# A nanobody interface with adenylate kinase

The starting design is a 125-residue nanobody set against adenylate kinase from Candidatus Woykebacteria, which it meets through CDR2, CDR3 and several framework residues. Every structure and reported effect comes from computational prediction of the complex, not from measurement. Numbering is sequential along each chain.

Target: MASRSVYLVFGSEGSGKTTHAKLLADYLKIPFVSSGSLIRKEIESESVIGKKFAIRSSAYVEDDLVIPFILSVLEDSKYRNGFIIEGFPRDLNQLKSLQEFLARKDLAIKKAIYVTLSESEAIRRLIQRARSDDTPDQIKARLSAYREHKKEMIDELSRSKLLLEIDNSRAKEEVFEELKNKI

Starting nanobody: EVQLQASGGGFVQPGGSLRLSCAASGYTISTYIMGWFRQAPGKEREFVSAIFRSEGGSTYYADSVKGRFTISRDNSKNTVYLQMNSLRAEDTATYYCAPRKPRGDDDGYGGYWYWGQGTQVTVSS

The predicted pose of the binder on its target:
Amino acid sequence: MASRSVYLVFGSEGSGKTTHAKLLADYLKIPFVSSGSLIRKEIESESVIGKKFAIRSSAYVEDDLVIPFILSVLEDSKYRNGFIIEGFPRDLNQLKSLQEFLARKDLAIKKAIYVTLSESEAIRRLIQRARSDDTPDQIKARLSAYREHKKEMIDELSRSKLLLEIDNSRAKEEVFEELKNKI
Amino acid sequence: EVQLQASGGGFVQPGGSLRLSCAASGYTISTYIMGWFRQAPGKEREFVSAIFRSEGGSTYYADSVKGRFTISRDNSKNTVYLQMNSLRAEDTATYYCAPRKPRGDDDGYGGYWYWGQGTQVTVSS
Repeated sequence: MASRSVYLVFGSEGSGKTTHAKLLADYLKIPFVSSGSLIRKEIESESVIGKKFAIRSSAYVEDDLVIPFILSVLEDSKYRNGFIIEGFPRDLNQLKSLQEFLARKDLAIKKAIYVTLSESEAIRRLIQRARSDDTPDQIKARLSAYREHKKEMIDELSRSKLLLEIDNSRAKEEVFEELKNKI
Repeated sequence: EVQLQASGGGFVQPGGSLRLSCAASGYTISTYIMGWFRQAPGKEREFVSAIFRSEGGSTYYADSVKGRFTISRDNSKNTVYLQMNSLRAEDTATYYCAPRKPRGDDDGYGGYWYWGQGTQVTVSS
């Protein structure tokens, strides 16, 4: 049983991060949290905070709404012994806010798992989804923007020796065995 | 694909009123959260008002327009309206309507606003 450890899972669109986050949560017997799912639930239910999330003009969410909301969810006692979270933090400010919260709860980030794909594999998976008319060039631009947006957070996680990069361009089972050995 | 056209803009004196309309083709607007946004030259597009899908069609307004602007929806005409009263010079902008469309990735928090063509509102003496 992972005692009092928190794991972050992040990766670009199509990376397969959610699959591995759920597998790891089951393996470690700790709860899984998806910030995106929590926010979508609020928007769909048209709650007070969900309306605020919905009215943003940009996909890039203001920290003053996201941080209090996510941290309030994490106050639930089911998270007191550790958890895996996906989709939060998304930048350095959110990371710092999470670390301050965790310190107050006698929790700490043990690993931040960056699930990556080769560019060619990411393009292949996103084109196969049939969700949009995206071109390979548009996909490349989004993948590059993802890396640039997260650069400060990634650098901080690496400097703190928390970053674990996992290349998900391989078979799922091979990737997960590596993940288990390195957490 | 989906087409949205905002109309009803024009020139008006301070204190005056205008009513904007947004007609959609390819959408049933009652199934979407619908919003009005505006953009003045050289400024970022900003939120004005939204009307939600829930029973009663709850509404939300930017602080700068509360009490002066009213959003409404006529499902029989598949149209959203923005009634703008007590207009001020700072309300001068291009006004856009947009549905909030679903998005599947976590970085977009399950949605984004899809912009149509705008209509110009100019408030000056």

In CDR2, R53 and S54 engage target E46, while F52 lies against target E46, K51 and A54. Framework F37, F47 and Y60, together with CDR3 W113, cover target residues between K52 and S57. Further CDR3 contacts include salt bridges from D106 and D107 to target R40 and R90, respectively.

Each round alters the best design so far, called the parent. Changes always refer to the nanobody.

## CDR2 and the CDR3 loop

Round 1 combines F52Y, S54N and R100W, and is expected to hurt greatly. The variant has no reliable placement on the target. In the parent, S54 hydrogen-bonds to target E46 and R100 to the backbone of target A54. Disturbing these bonds, or crowding the site with larger side chains, could be responsible.

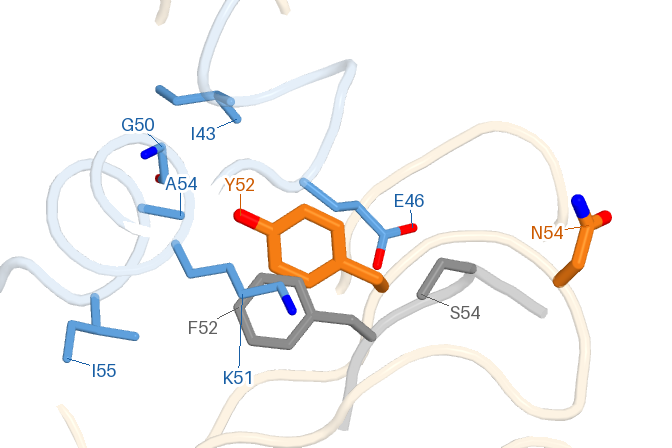
F52Y and S54N near target E46, K51 and A54, with old side chains gray, new ones orange and target residues blue. In every panel, a dashed line is a polar contact in that particular model; only those that persist from model to model count as bonds in the text.

Round 2 pairs F52S with W113Y, and this too is expected to hurt badly. No dependable pose emerges. Serine cannot fill the space of the F52 ring, and tyrosine may not reproduce the hydrogen bonds from W113 to the backbone of target A54 and R56.

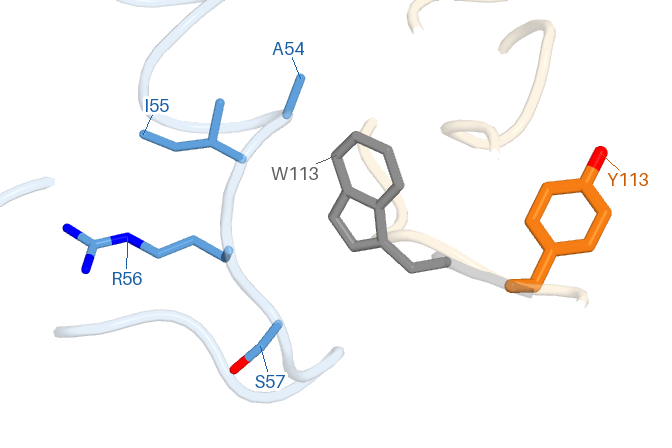
W113Y beside target A54, I55, R56 and S57.

In round 3, G108P, Y109G and Y114R together are expected to hurt. The nanobody shifts, with P108 meeting target Y60 and R114 forming a salt bridge to target D133. These gains apparently fail to offset weaker CDR2 bonding to target E46 and the loss of the Y109 ring from target I39, V61 and R90.

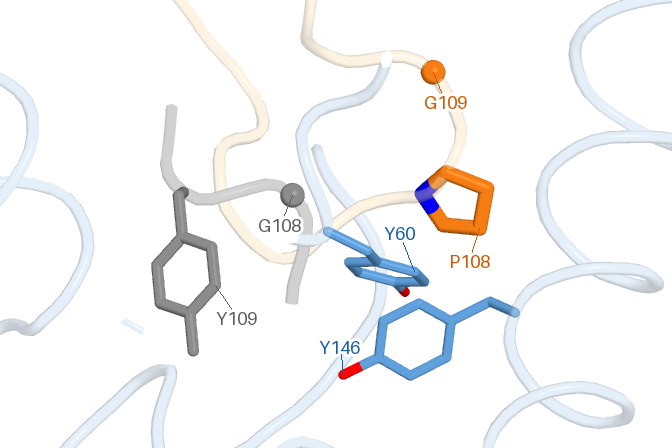
Y109G and G108P with target Y60 and Y146.

Round 4 brings P102Y, D107N and G108P, which are expected to make little difference. In a shifted pose, Y102 rests on target R40 and P108 on target G87 and R90, but neutral N107 gives up the salt bridge to target R90. Gains and losses seem to cancel, and the parent is kept.

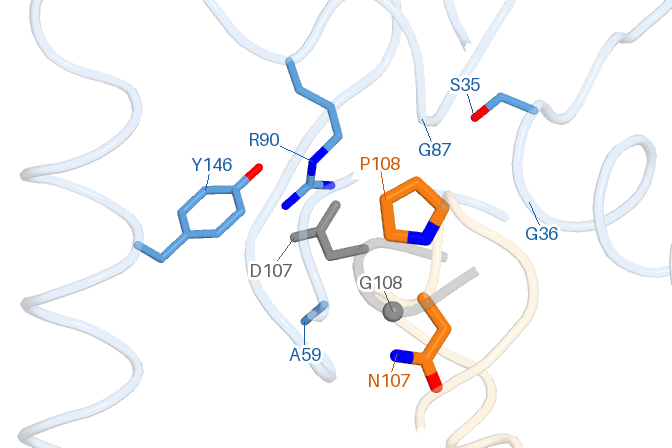
D107N and G108P near target G36, G87 and R90.

F52S and G110L, in round 5, are expected to hurt severely. The complex cannot be placed with confidence. Besides removing the F52 ring, the pair puts a bulky leucine where glycine only grazes target R40, possibly straining the loop.

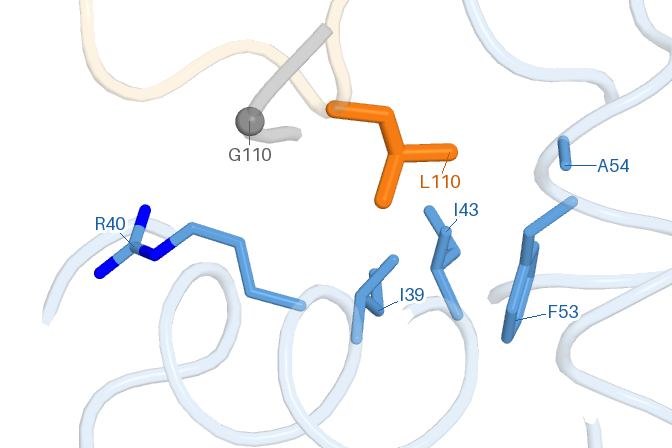
G110L beside target I39, R40 and I43.

Round 6 introduces R53Y, R100P and G110D, and is expected to hurt greatly. The pose is again uncertain. Tyrosine cannot replace the salt bridge from R53 to target E46, and proline lacks the side-chain donors with which R100 can bond to the target backbone.

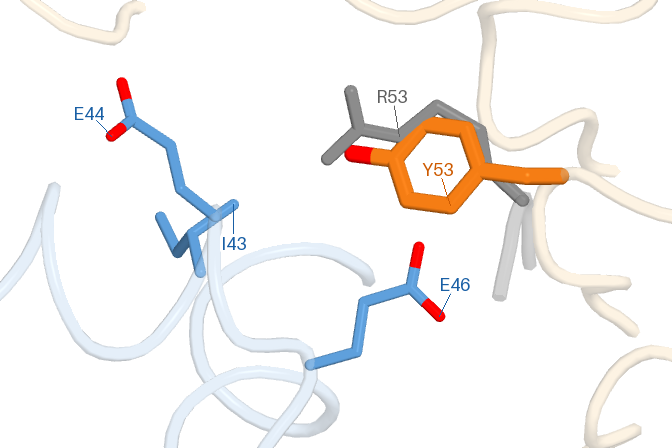
R53Y near target I43, E44 and E46.

Round 7, with R53P and E55A, is expected to hurt. Proline has neither a positive charge nor a backbone NH, and the contacts of R53 with target E44 and E46 disappear. Position 55 makes no lasting contact either way, so R53P is the likelier cause.

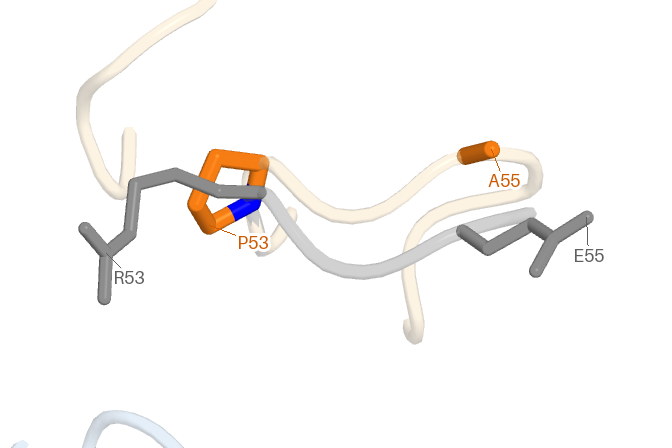
R53P and E55A, with no target residue close enough to be drawn.

In round 8, I33T, F52S and R103Y are expected to hurt heavily. No convincing pose is found, although tyrosine would remove the like-charge approach of R103 to target R142. CDR1 residue I33 has only glancing contacts, so suspicion falls on F52S, now shared by three poor variants.

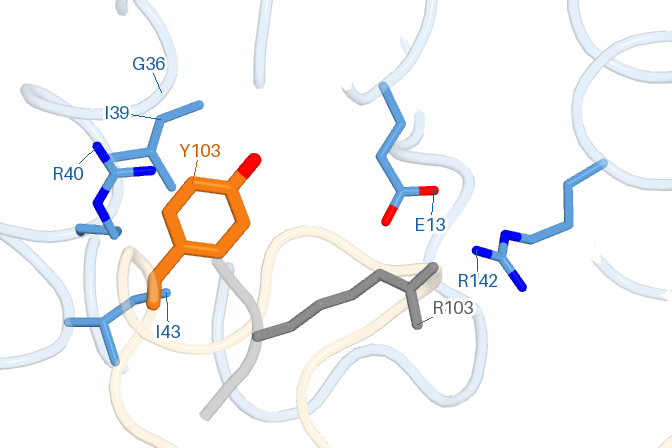
R103Y near target E13, R40 and R142.

## The CDR2 face and the flanks of CDR3

Round 9 makes A50Y and S54R, which are expected to help, and the variant becomes the parent. Where alanine only brushes target I55, Y50 reaches onto target A54. R54 gives up the serine's bonds to target E46, but the nanobody resettles: its Y60 now hydrogen-bonds to that glutamate, and F52 and R53 engage target E44. The added ring and new pose plausibly explain the gain, though neither change is tested alone.

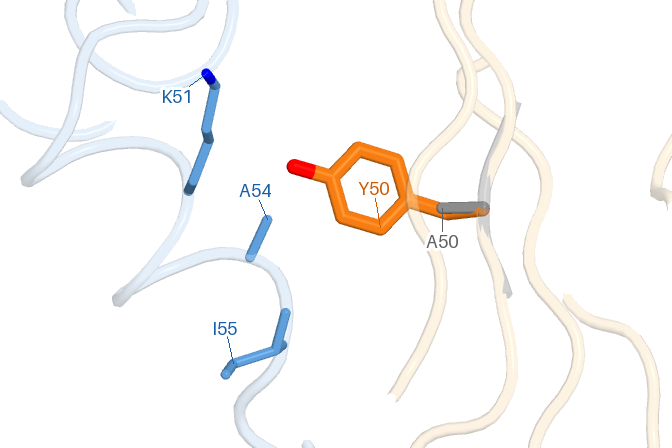
A50Y beside target K51, A54 and I55.

Round 10 applies Y50N and F52A, and is expected to hurt sharply. The variant lacks a credible pose. Both rings are gone, one from target A54 and the other from target E44 and E46, which probably leaves this face too little packing surface.

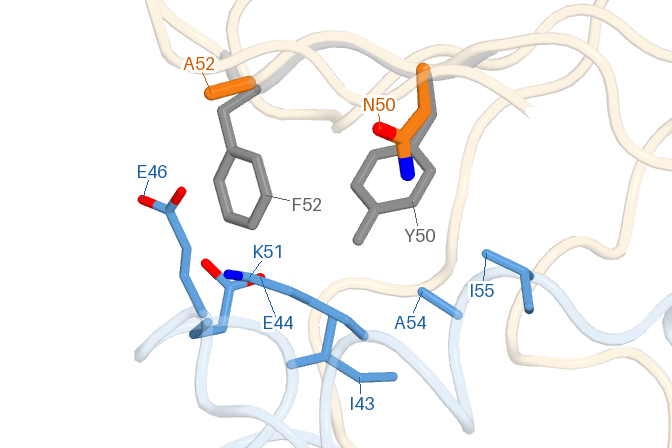
Y50N and F52A with target E44, E46 and A54.

R100L and Y112S, in round 11, are also expected to hurt greatly. No reliable pose results, yet in the parent R100 only skims the target around A54, and Y112 only skims target R90. The contacts do not explain this; the two residues may support the shape of CDR3.

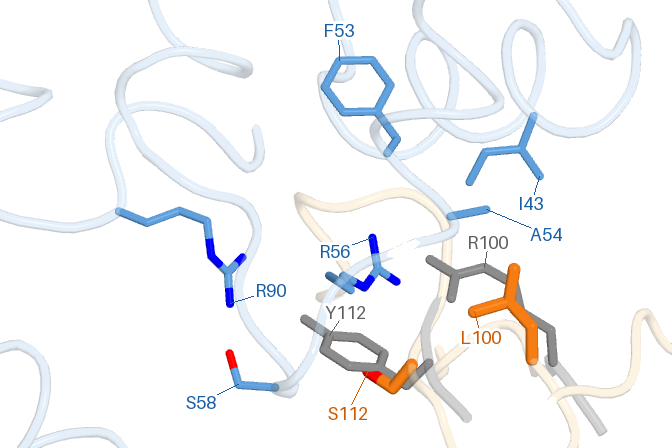
R100L and Y112S near target I43, A54 and R90.

## CDR3 near target G36, R40 and R90

Round 12 combines P102Y and G108P, which are expected to help and are carried forward. Y102 turns a faint contact into packing against target G36 and R40. P108 keeps a backbone hydrogen bond to target S35, adds one to target G36, and fits against target G87 and R90. Proline may also stiffen the loop. Round 4 includes the same pair without benefit, but on an earlier parent and alongside D107N.

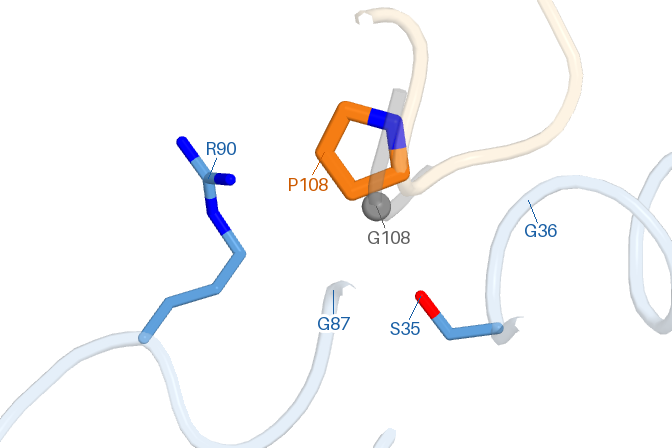
G108P with target S35, G36, G87 and R90.

In round 13, R53N, Y102E and D105H are expected to hurt. E102 gains a salt bridge to target R40, but N53 loses the one to target E44, and H105 loses the aspartate's hydrogen bond to target T18. The pose moves, taking framework F37 off target I55, R56 and S57. One new ion pair seems insufficient compensation.

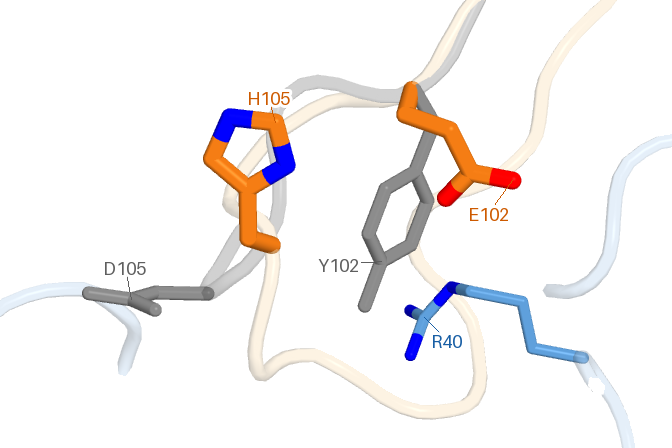
D105H and Y102E beside target R40.

Round 14 consists of Y50A, R53P and P108G, together expected to hurt. A50 no longer reaches target A54, P53 cannot pair with target E44, and G108 only brushes the surface that proline fits. Any of these losses could contribute.

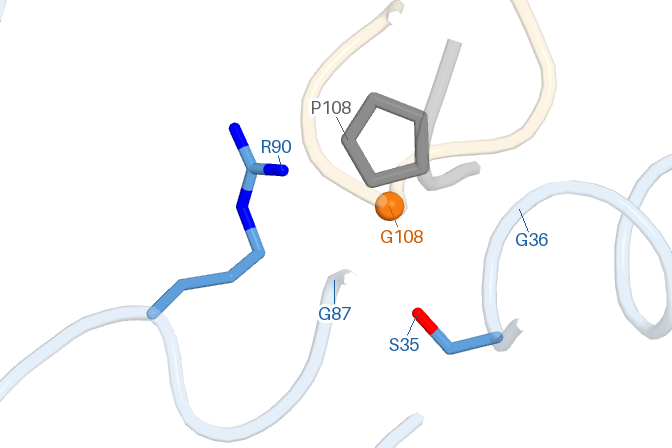
P108G near target S35, G36, G87 and R90.

## CDR1, CDR2 and the far end of CDR3

Round 15 pairs I33Y with W113Y, and is expected to hurt greatly. Y33 improves on the isoleucine's faint contacts, lying against target I43 and hydrogen-bonding to target E44. However, Y113 loses the bonds to the backbone of target A54 and R56, and framework R45 leaves target S57. With round 2, this suggests that tryptophan matters here.

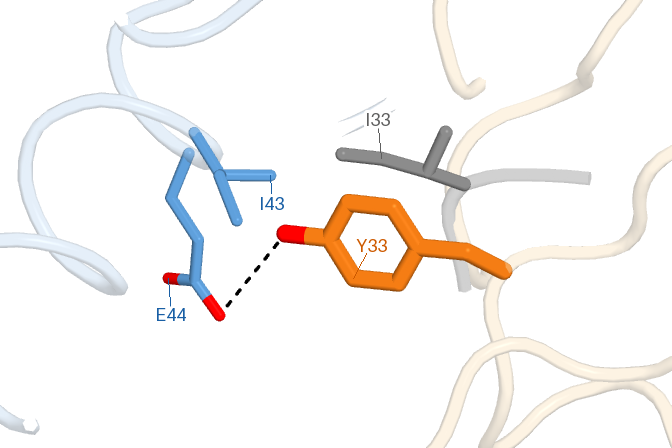
I33Y beside target I43 and E44.

R53V, R100M and P108G, in round 16, are expected to hurt markedly. M100 sits more closely on target I43 and A54 than arginine does, but V53 forfeits the salt bridge to target E44 and G108 loosens the fit around target G36 and R90. Framework F37 also loses contact with target I55 and R56.

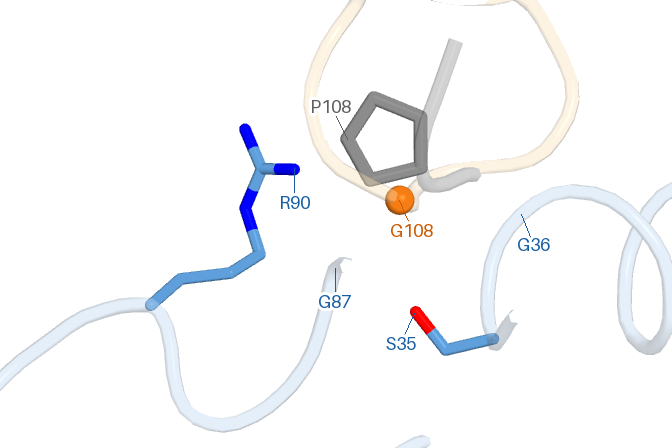
P108G with target S35, G36, G87 and R90.

Round 17 makes D107N, Y109G and Y114R, which are expected to help, and the variant is adopted. Position 107 has only light contacts before and after. G109 trades the ring's packing on target A59, V61, V66 and R90 for a backbone-to-backbone hydrogen bond with target A59. R114 reaches target D133, which the tyrosine does not, and nanobody K101 gains a salt bridge to the same aspartate. Y109G and Y114R also appear in the unfavorable round 3, so their value probably depends on the surrounding sequence and pose.

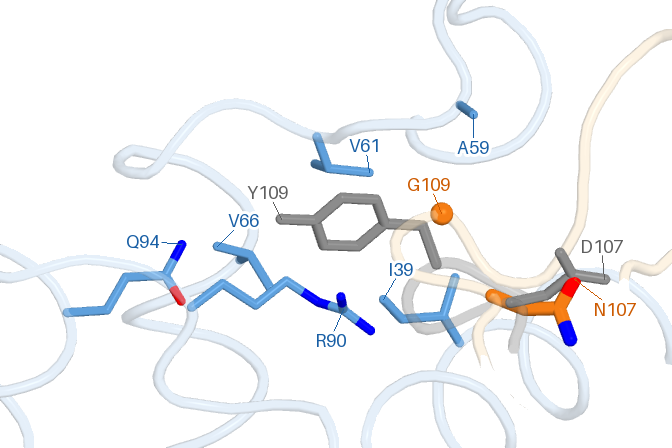
Y109G and D107N near target A59, V61, V66 and R90.

## The assembled interface

The round 17 design is the best overall. It carries A50Y, S54R, P102Y, D107N, G108P, Y109G and Y114R, has a confidently modelled interface, and is predicted to be far better than the start.

Final nanobody: EVQLQASGGGFVQPGGSLRLSCAASGYTISTYIMGWFRQAPGKEREFVSYIFRREGGSTYYADSVKGRFTISRDNSKNTVYLQMNSLRAEDTATYYCAPRKYRGDDNPGGGYWRWGQGTQVTVSS

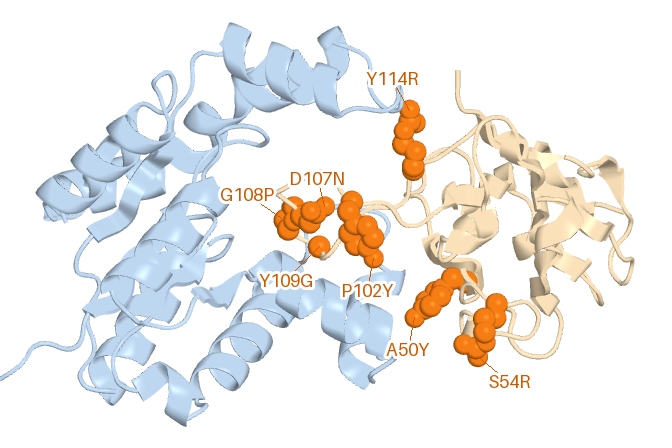
The final complex, with the target pale blue, the nanobody pale orange and side chains that differ from the start as orange spheres.

The predictions favor aromatic coverage of the target stretch from A54 to S57, supplied by nanobody F37, F47, Y50 and W115, with W113 bonding to the target backbone. Beside it, target E44 and E46 suit the ring of F52, the positive charge of R53 and hydrogen bonds from nanobody S58 and Y60.

In CDR3, the models favor tyrosine at 102 against target R40, proline at 108 against target R90 and, in this setting, glycine at 109 beside target A59. Charges are largely complementary: D105 and D106 pair with target K17, D106 also with target R90, and K101, R103 and R114 meet the acidic target residues D133 and D134.

The predictions argue against shrinking F52 or Y50, replacing R53 or R100, exchanging W113 for tyrosine, and returning P108 to glycine. Since every round combines changes, these preferences are inferred from recurring patterns, with no single substitution isolated.